# Shaping a nanobody against a heavy metal-responsive transcriptional regulator

The nanobody covers a mostly helical surface of its target, a heavy metal-responsive transcriptional regulator, where exposed hydrophobic side chains lie among polar and charged ones. Every structure and binding effect described here is a computational prediction, not a measurement.

Target sequence: MVPVMLISQIAKQTGVTKDAIRHYVNLGLLRPTPRRAGSRVYKDFSEQDSERLKWIIMGKSLGFTLSEIEHYLTMFMDNNLSREDAAEMFRAKLSEVEDRINQLQTIKARLTEKLETTYSE

Starting nanobody: QVQLQESGGGLVQAGGSLRLSCAASGSTFFINSMGWYRQAPGKQRELVAVIDGDYIRYADSVKGRFTISRDNAKNTVYLQMDSLRPEDTAVYYCNAESTYDGAKLYWGQGTQVTVSS

The predicted pose of the binder on its target:
Amino acid sequence: MVPVMLISQIAKQTGVTKDAIRHYVNLGLLRPTPRRAGSRVYKDFSEQDSERLKWIIMGKSLGFTLSEIEHYLTMFMDNNLSREDAAEMFRAKLSEVEDRINQLQTIKARLTEKLETTYSE
Amino acid sequence: QVQLQESGGGLVQAGGSLRLSCAASGSTFFINSMGWYRQAPGKQRELVAVIDGDYIRYADSVKGRFTISRDNAKNTVYLQMDSLRPEDTAVYYCNAESTYDGAKLYWGQGTQVTVSS
């Protein structure tokens, strides 16, 4: 029998706010199971939902977009995310981040030159 | 720190249209997801629409009537609301999520939309 969590429990376990968890449920990135307990309906979060949430948070922290995260979770949910596939996703993101760093360094150099040539006193 | 300011709410007749705007200011460099929620009296806040580049999602209740769009140069998201119904009456909240803030959501103060029959 696999234990389940209420939203307060998964929030505490992961350190993610309830607002963010509800947002990801509303987007379909998390899919807790509804459960009736008398007249109330609860959202039961599984250990798999906790794992998905951890992957969402890690992806956000590394600069993945919602489009990339949705694609990634779809592969995970379909059991199509091999270790090699995950590594390739991270390598692609690293390359993207490296390209962005180069672009920002170029912009910084151009702003520095502008300040030194046009507005230097 | 990101600040969100909604505008464009008001009173409109059923069947009419409104366009909401939400401008983001502050540390906006890492914002990539913006969207709209709404809360009707006595109801829970619900997702209306989200946009993040090519990623666009609508609540089923507004599909075909509402259109979300974004001007990245102005850090502004829009919600075009057509064919408005009395049940669309709510406070509409802008939200944003940054790429590097993890699970942090930023919220506006909300703008009232009232659709009279």

Numbering runs sequentially along each chain, without an antibody scheme. Mutations are always in the nanobody, and each trial is compared with the parent, the best design so far.

## Tyr100 to Phe

What happens when Tyr100 in CDR3 becomes Phe?

Prediction: The variant performs on a par with the parent in silico and is not kept. Neither ring makes steady contact with the target, so the hydroxyl appears dispensable.

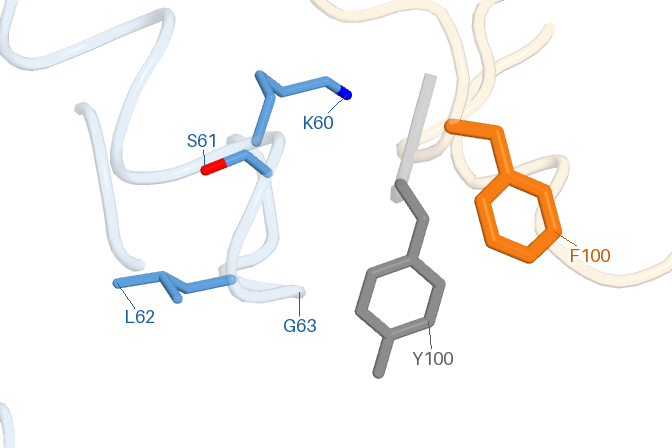
Tyr100 to Phe near target Lys60, Ser61, Leu62 and Gly63, with the old side chain gray, the new one orange and target residues blue. These views use one predicted model apiece and draw its polar contacts as dashes; a bond that most other predictions lack is treated as absent in the text.

## Tyr55 to Phe, Arg57 to Ile, Tyr100 to Thr

How do Phe55 and Ile57 in CDR2 fare alongside Thr100?

Prediction: They match the parent in silico, and it stays. Phe55 keeps target Leu66 and Ser67 and adds Leu27 and Glu70. Position 57 trades a hydrogen bond to the target's Leu27 backbone for nonpolar contact, while Thr100 only grazes target Lys60.

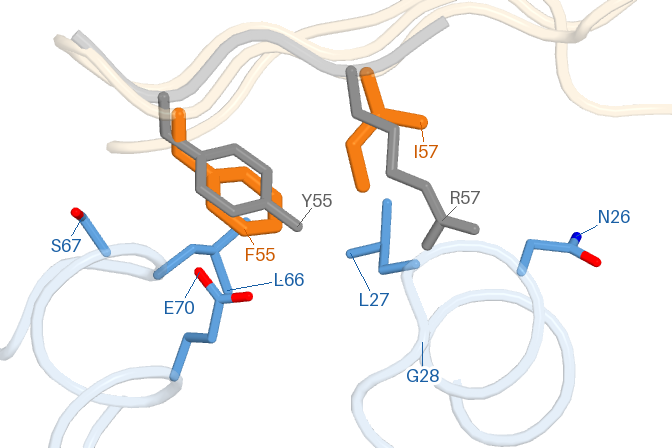
Tyr55 to Phe and Arg57 to Ile, with target Leu27, Leu66, Ser67 and Glu70.

## Ser33 to Thr, Arg57 to Gly, Ser98 to Gly

What comes of Thr33 in CDR1 with glycines at 57 and 98?

Prediction: This set underperforms in silico and is dropped. Thr33 and the Tyr100 backbone gain hydrogen bonds with target Lys60, which Gly98 brushes, but Gly57 loses the bond to target Leu27. That loss, or the flexibility of two glycines, may outweigh the gains.

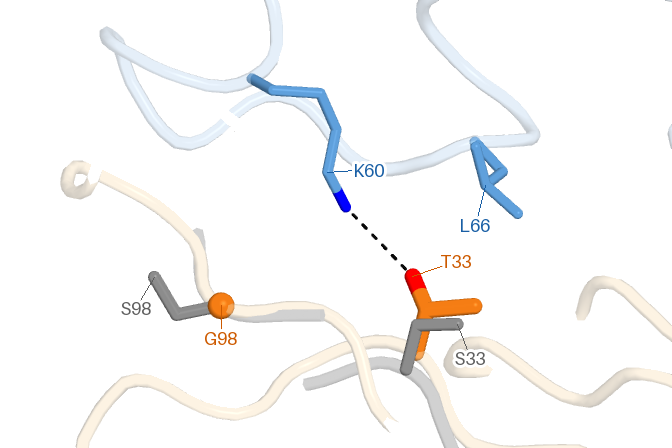
Ser33 to Thr and Ser98 to Gly, with target Lys60 and Leu66.

## Asp52 to Pro, Thr99 to Phe, Ala103 to Gly

What does Pro52 in CDR2 do together with Phe99 and Gly103 in CDR3?

Prediction: The variant underperforms badly in silico and is discarded, with no reliable placement on the target. Asp52 normally rests against target Thr65 and Leu66 and hydrogen-bonds to the Leu66 backbone, which a proline side chain cannot do. Thr99 and Ala103 make only light contact in the parent, though their replacements could also disturb the loop.

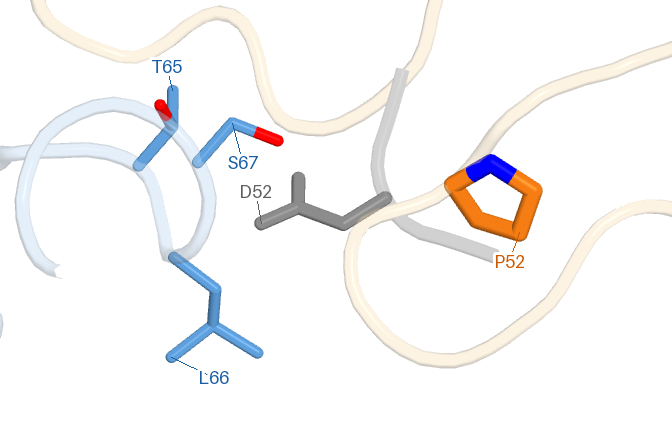
Asp52 to Pro, with target Thr65, Leu66 and Ser67.

## Ser33 to Asp, Glu97 to Ser, Lys104 to Gln

How does the design respond to Asp33 in CDR1 plus Ser97 and Gln104 in CDR3?

Prediction: It outperforms the parent in silico, and all three mutations carry forward. Where Ser33 just brushes target Leu66, Asp33 packs against it, hydrogen-bonds to target His23 and forms a salt bridge with target Lys60. Ser97 gives up the glutamate's salt bridge to that lysine and its contacts with target Tyr24, but hydrogen-bonds to the lysine instead.

Gln104 lightly touches target Thr17 and Ala20. New hydrogen bonds also run from the Gly102 backbone to target Tyr24 and from the Ala103 backbone to target Thr17. Relocating the acid may let CDR3 settle closer, although no single mutation can take the credit.

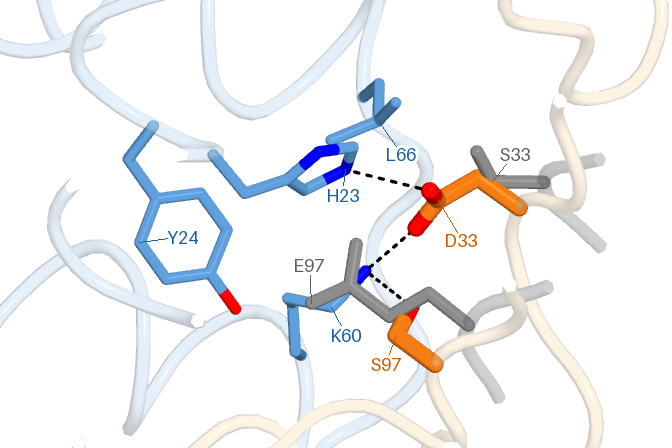
Glu97 to Ser and Ser33 to Asp, with target His23, Tyr24, Lys60 and Leu66.

## Asp33 to Leu, Tyr55 to Leu, Ala103 to Phe

What follows from leucines at 33 and 55 with Phe103?

Prediction: The trio underperforms by a wide margin in silico and is set aside. Leu33 loses all the aspartate's steady contacts, and Leu55 retains only target Leu66. Phe103 keeps its backbone bonds and reaches target Gly15 and Ile57, while Ser98 and Tyr100 also gain contacts. These gains apparently cannot offset the losses, notably the salt bridge.

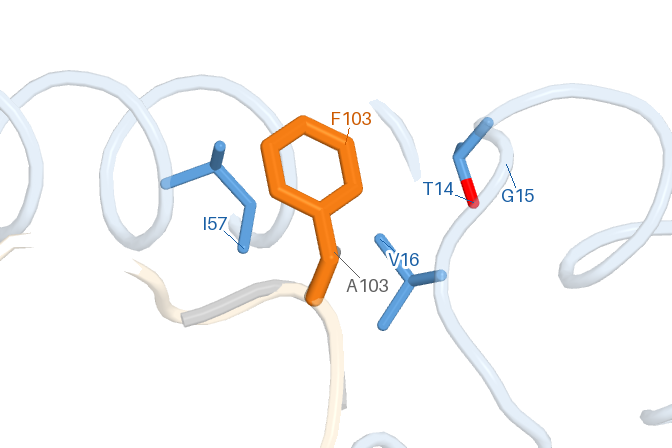
Ala103 to Phe, with target Thr14, Gly15, Val16 and Ile57.

## Gly102 to Pro

What is the effect of replacing Gly102 in CDR3 with Pro?

Prediction: Pro102 outperforms glycine in silico and joins the parent. The backbone hydrogen bond to target Tyr24 gives way to packing against target Ile57, Lys60 and Ser61. The ring probably supplies nonpolar surface that glycine lacks, and may also steady the loop.

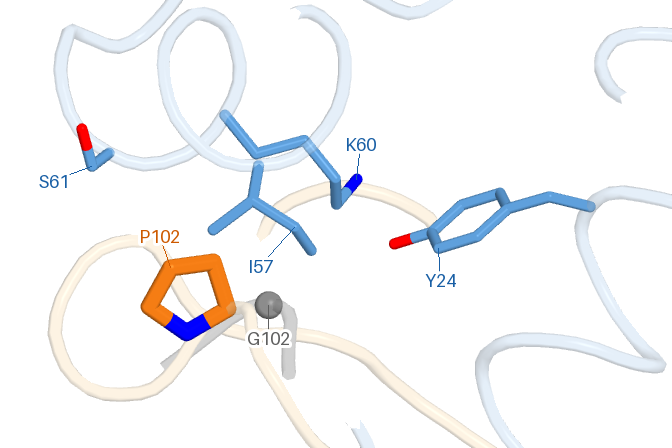
Gly102 to Pro, with target Tyr24, Ile57, Lys60 and Ser61.

## Pro102 to Ala

And if Pro102 becomes Ala?

Prediction: The two are about level in silico, so proline stays. Alanine still meets target Lys60 and Ser61, though contact with target Ile57 disappears, as does the hydrogen bond from nanobody Trp107 to target Asp19. A small nonpolar side chain seems sufficient, even without a ring.

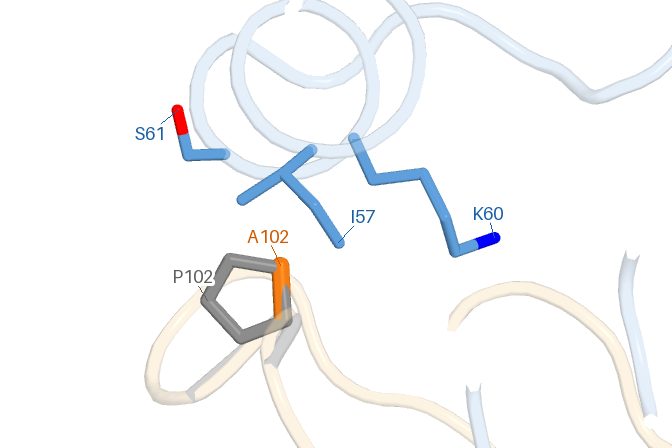
Pro102 to Ala, with target Ile57, Lys60 and Ser61.

## Val50 to Asp, Tyr55 to Ile, Thr99 to Gly

How do Asp50 and Ile55 in CDR2 combine with Gly99?

Prediction: Together they underperform in silico, leaving the parent in place. Asp50 sets a charge against hydrophobic target Leu27, Ile55 loses target Leu66, and Gly99 gives up a hydrogen bond to the target's Lys60 backbone. Any of these could contribute, despite new contacts from Asn32, Arg57 and Leu105.

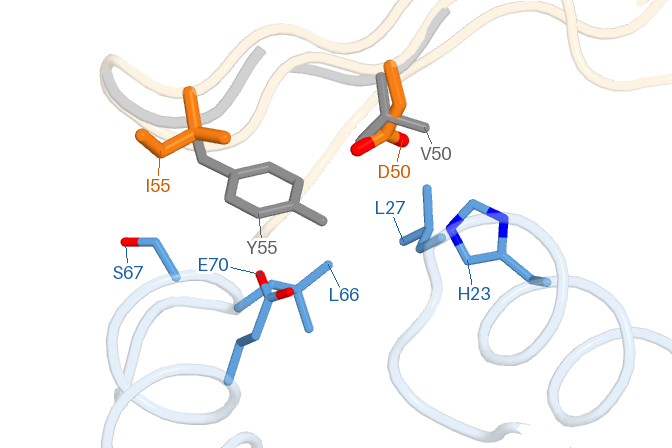
Tyr55 to Ile and Val50 to Asp, with target His23, Leu27, Leu66 and Ser67.

## Asn95 to His

Does changing Asn95 to His at the base of CDR3 matter?

Prediction: Performance is essentially unchanged in silico, and Asn95 remains. Both side chains merely skim target His23. Thr99 adds packing against target Lys60 without evident benefit.

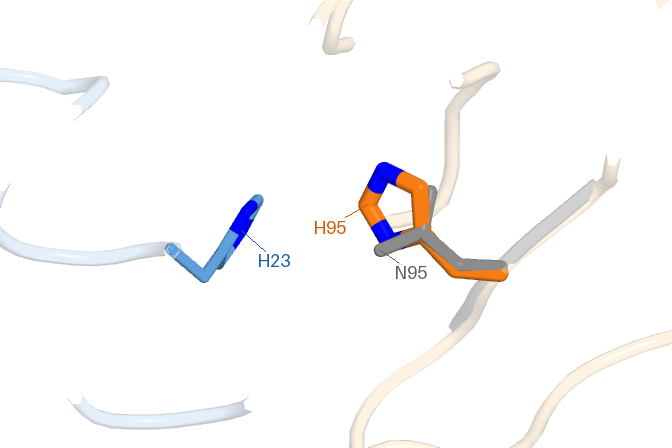
Asn95 to His, with target His23.

## Asp33 to Gly, Asp52 to Val, Ser97 to Tyr

What results from Gly33, Val52 and Tyr97, one in each CDR?

Prediction: The design heavily underperforms in silico and is rejected, lacking a dependable binding orientation. It removes the side chains that bond to target His23, Lys60 and the Leu66 backbone. Tyrosine may also crowd the space serine occupies beside the lysine, but the effects cannot be separated.

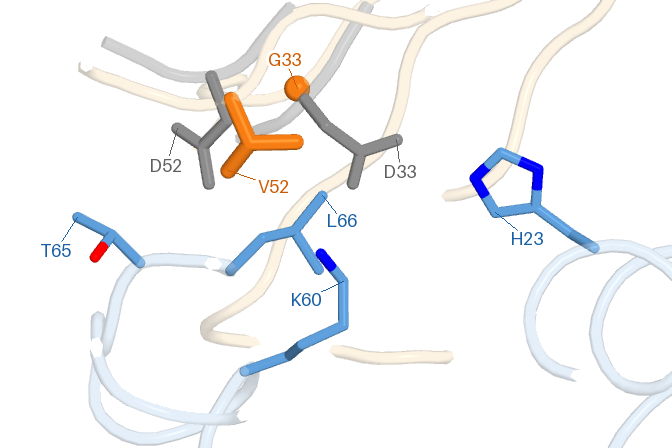
Asp33 to Gly and Asp52 to Val, laid onto the parent's pose, with target His23, Lys60, Thr65 and Leu66.

## Arg57 to Tyr

How does Tyr compare with Arg57 in CDR2?

Prediction: It ties with the parent in silico and is not adopted. Arginine's salt bridge, in this parent to target Glu70, is exchanged for packing on target Leu27, which framework Leu47 now also touches. Either kind of contact seems acceptable.

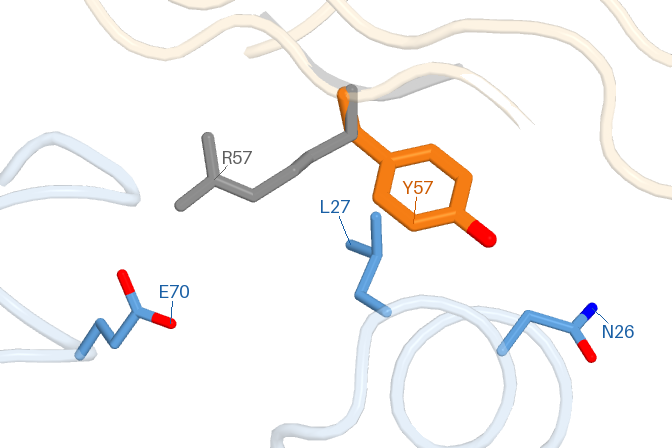
Arg57 to Tyr, with target Asn26, Leu27 and Glu70.

## Asp33 to Glu

What if Asp33 is lengthened to Glu?

Prediction: Little changes in silico, and aspartate is retained. Glutamate preserves the contacts with target His23, Lys60 and Leu66, although Thr99 slips off target Ser61. The carboxylate appears to matter more than the exact length.

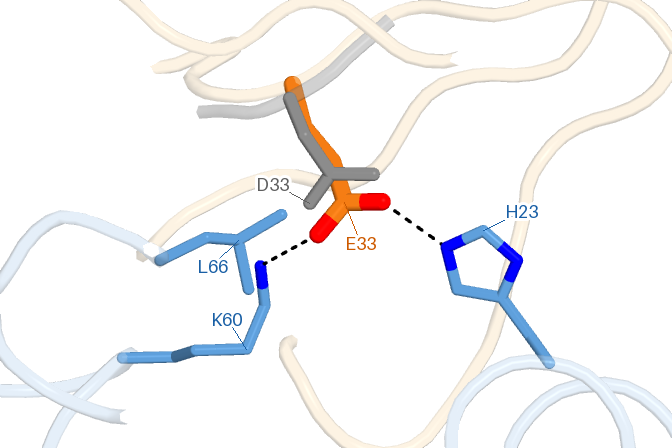
Asp33 to Glu, with target His23, Lys60 and Leu66.

## Asp52 to Thr, Tyr55 to Ser, Thr99 to Glu

Where do Thr52, Ser55 and Glu99 leave the design?

Prediction: It underperforms severely in silico, so none is kept. Thr52 loses the bond to the target's Leu66 backbone, Ser55 barely reaches target Ser67, and Glu99 leaves target Lys60 and Ser61 for Gly63. Asp33 also lets go of target His23, and Val50 of target Leu27. New hydrogen bonds from Asn32, Arg57 and Pro102 seem unable to compensate.

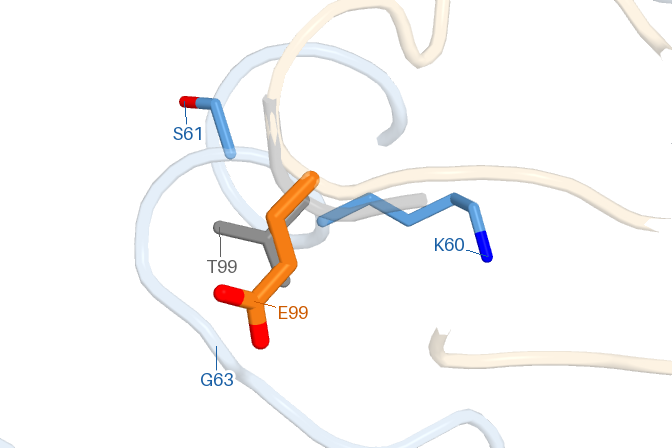
Thr99 to Glu, with target Lys60, Ser61 and Gly63.

## Leu105 to Asn

What does swapping Leu105 in CDR3 for Asn do?

Prediction: In silico, this single mutation underperforms by a large margin, and leucine stays. Leucine packs against target Ala20 and His23, whereas the shorter, polar asparagine hardly touches them. Trp107 also loses its hydrogen bond to target Asp19. This patch of helix probably needs hydrophobic cover.

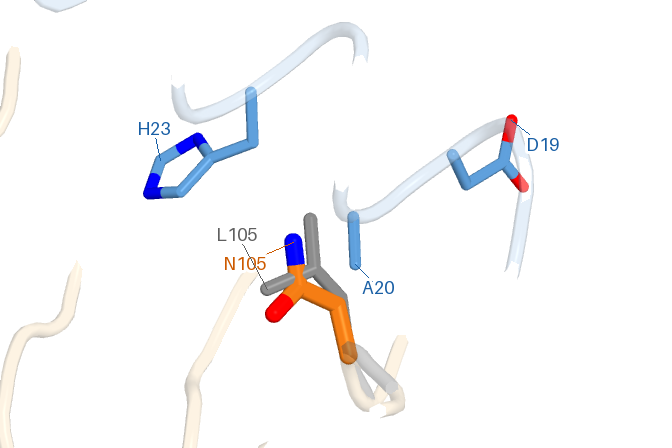
Leu105 to Asn, with target Asp19, Ala20 and His23.

## Asp52 to Glu

How does Glu behave in place of Asp52?

Prediction: It keeps pace with the parent in silico without replacing it. Glutamate stops packing against target Leu66 but keeps the hydrogen bond to its backbone and the contact with target Thr65. Either acid seems able to accept that bond.

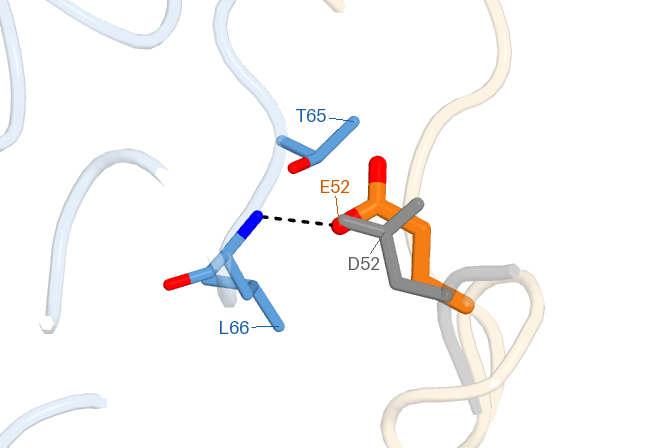
Asp52 to Glu, with target Thr65 and Leu66.

## Val50 to Met, Ala103 to Val, Leu105 to Ile

What comes of the hydrophobic exchanges to Met50, Val103 and Ile105?

Prediction: The combination underperforms in silico and goes no further. All three keep their partners, while Met50 adds target Leu66 and Tyr55 adds target Glu70. The contacts do not explain the decline.

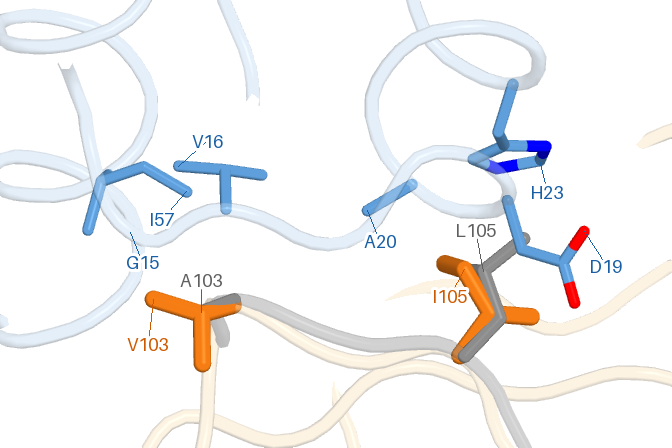
Ala103 to Val and Leu105 to Ile, with target Val16, Ala20 and His23.

## Phe29 to Tyr, Asp33 to Pro, Leu105 to Arg

How do Tyr29 and Pro33 in CDR1 fare with Arg105?

Prediction: They underperform drastically in silico and are abandoned, as no trustworthy complex emerges. Phe29 only grazes target Arg100 and Leu104 in the parent. Likelier causes are the missing acid at 33 and the charge replacing leucine over target Ala20 and His23.

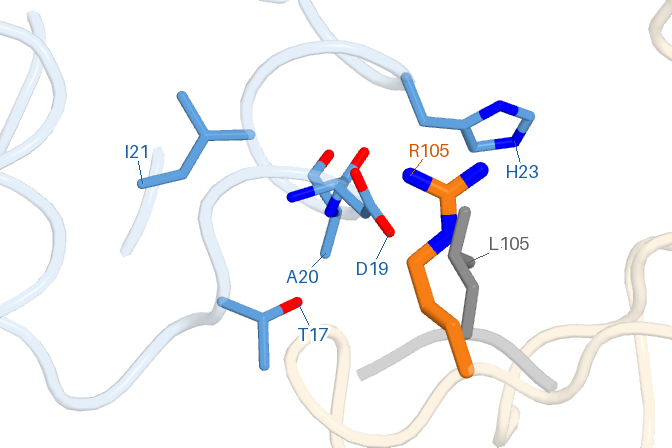
Leu105 to Arg, laid onto the parent's pose, with target Asp19, Ala20 and His23.

## Tyr55 to Phe

What does Tyr55 to Phe do on its own?

Prediction: The result is comparable to the parent in silico, and tyrosine remains. Phenylalanine holds target Leu66 and Ser67 and adds Leu27 and Glu70, suggesting that the ring serves without its hydroxyl.

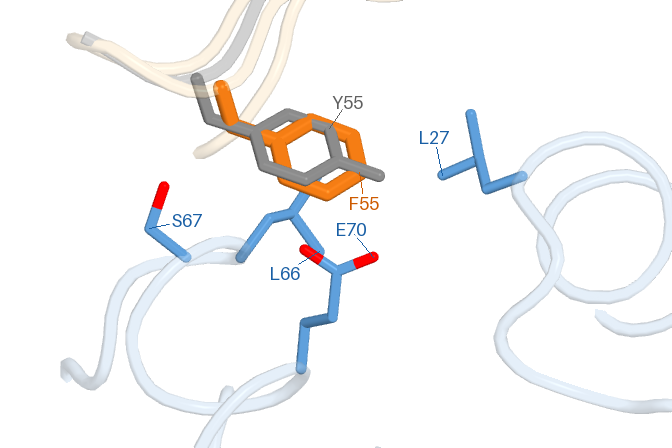
Tyr55 to Phe, with target Leu27, Leu66, Ser67 and Glu70.

## The final design

The best design carries Ser33 to Asp, Glu97 to Ser, Gly102 to Pro and Lys104 to Gln. It far outperforms the starting nanobody in silico, with a confidently predicted interface.

Final nanobody: QVQLQESGGGLVQAGGSLRLSCAASGSTFFINDMGWYRQAPGKQRELVAVIDGDYIRYADSVKGRFTISRDNAKNTVYLQMDSLRPEDTAVYYCNASSTYDPAQLYWGQGTQVTVSS

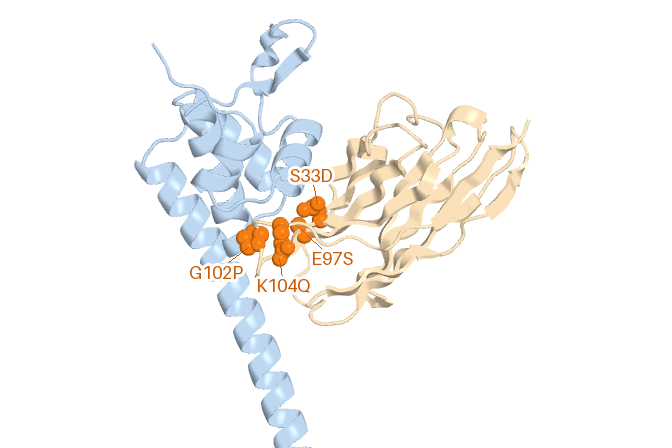
The whole final complex, with the target pale blue, the nanobody pale orange and side chains that differ from the start as orange spheres.

## What this target wants from a binder

The predictions favor surrounding target Lys60 with an acid at nanobody position 33, which also reaches target His23, and small polar partners such as Ser97 and Thr99. They favor Pro or Ala at 102, beside target Lys60 and Ser61, and leucine at 105 over target Ala20 and His23. The Ala103 backbone bonds to target Thr17, while framework Tyr37, Leu47 and Trp107, never varied, meet target His23, Asn26 and Asp19.

In CDR2, the modelled preference is for Asp or Glu at 52 against the target's Leu66 backbone, an aromatic ring at 55, and Val50 on target Leu27. Positions 57, 95 and 100 tolerate some variation.

The clearest change to avoid is putting a small polar residue at 105. Removing the acid at 33 or 52, or the ring at 55, also accompanies poorer predicted binding, though only in combined mutations. Extra contacts alone do not guarantee a better prediction.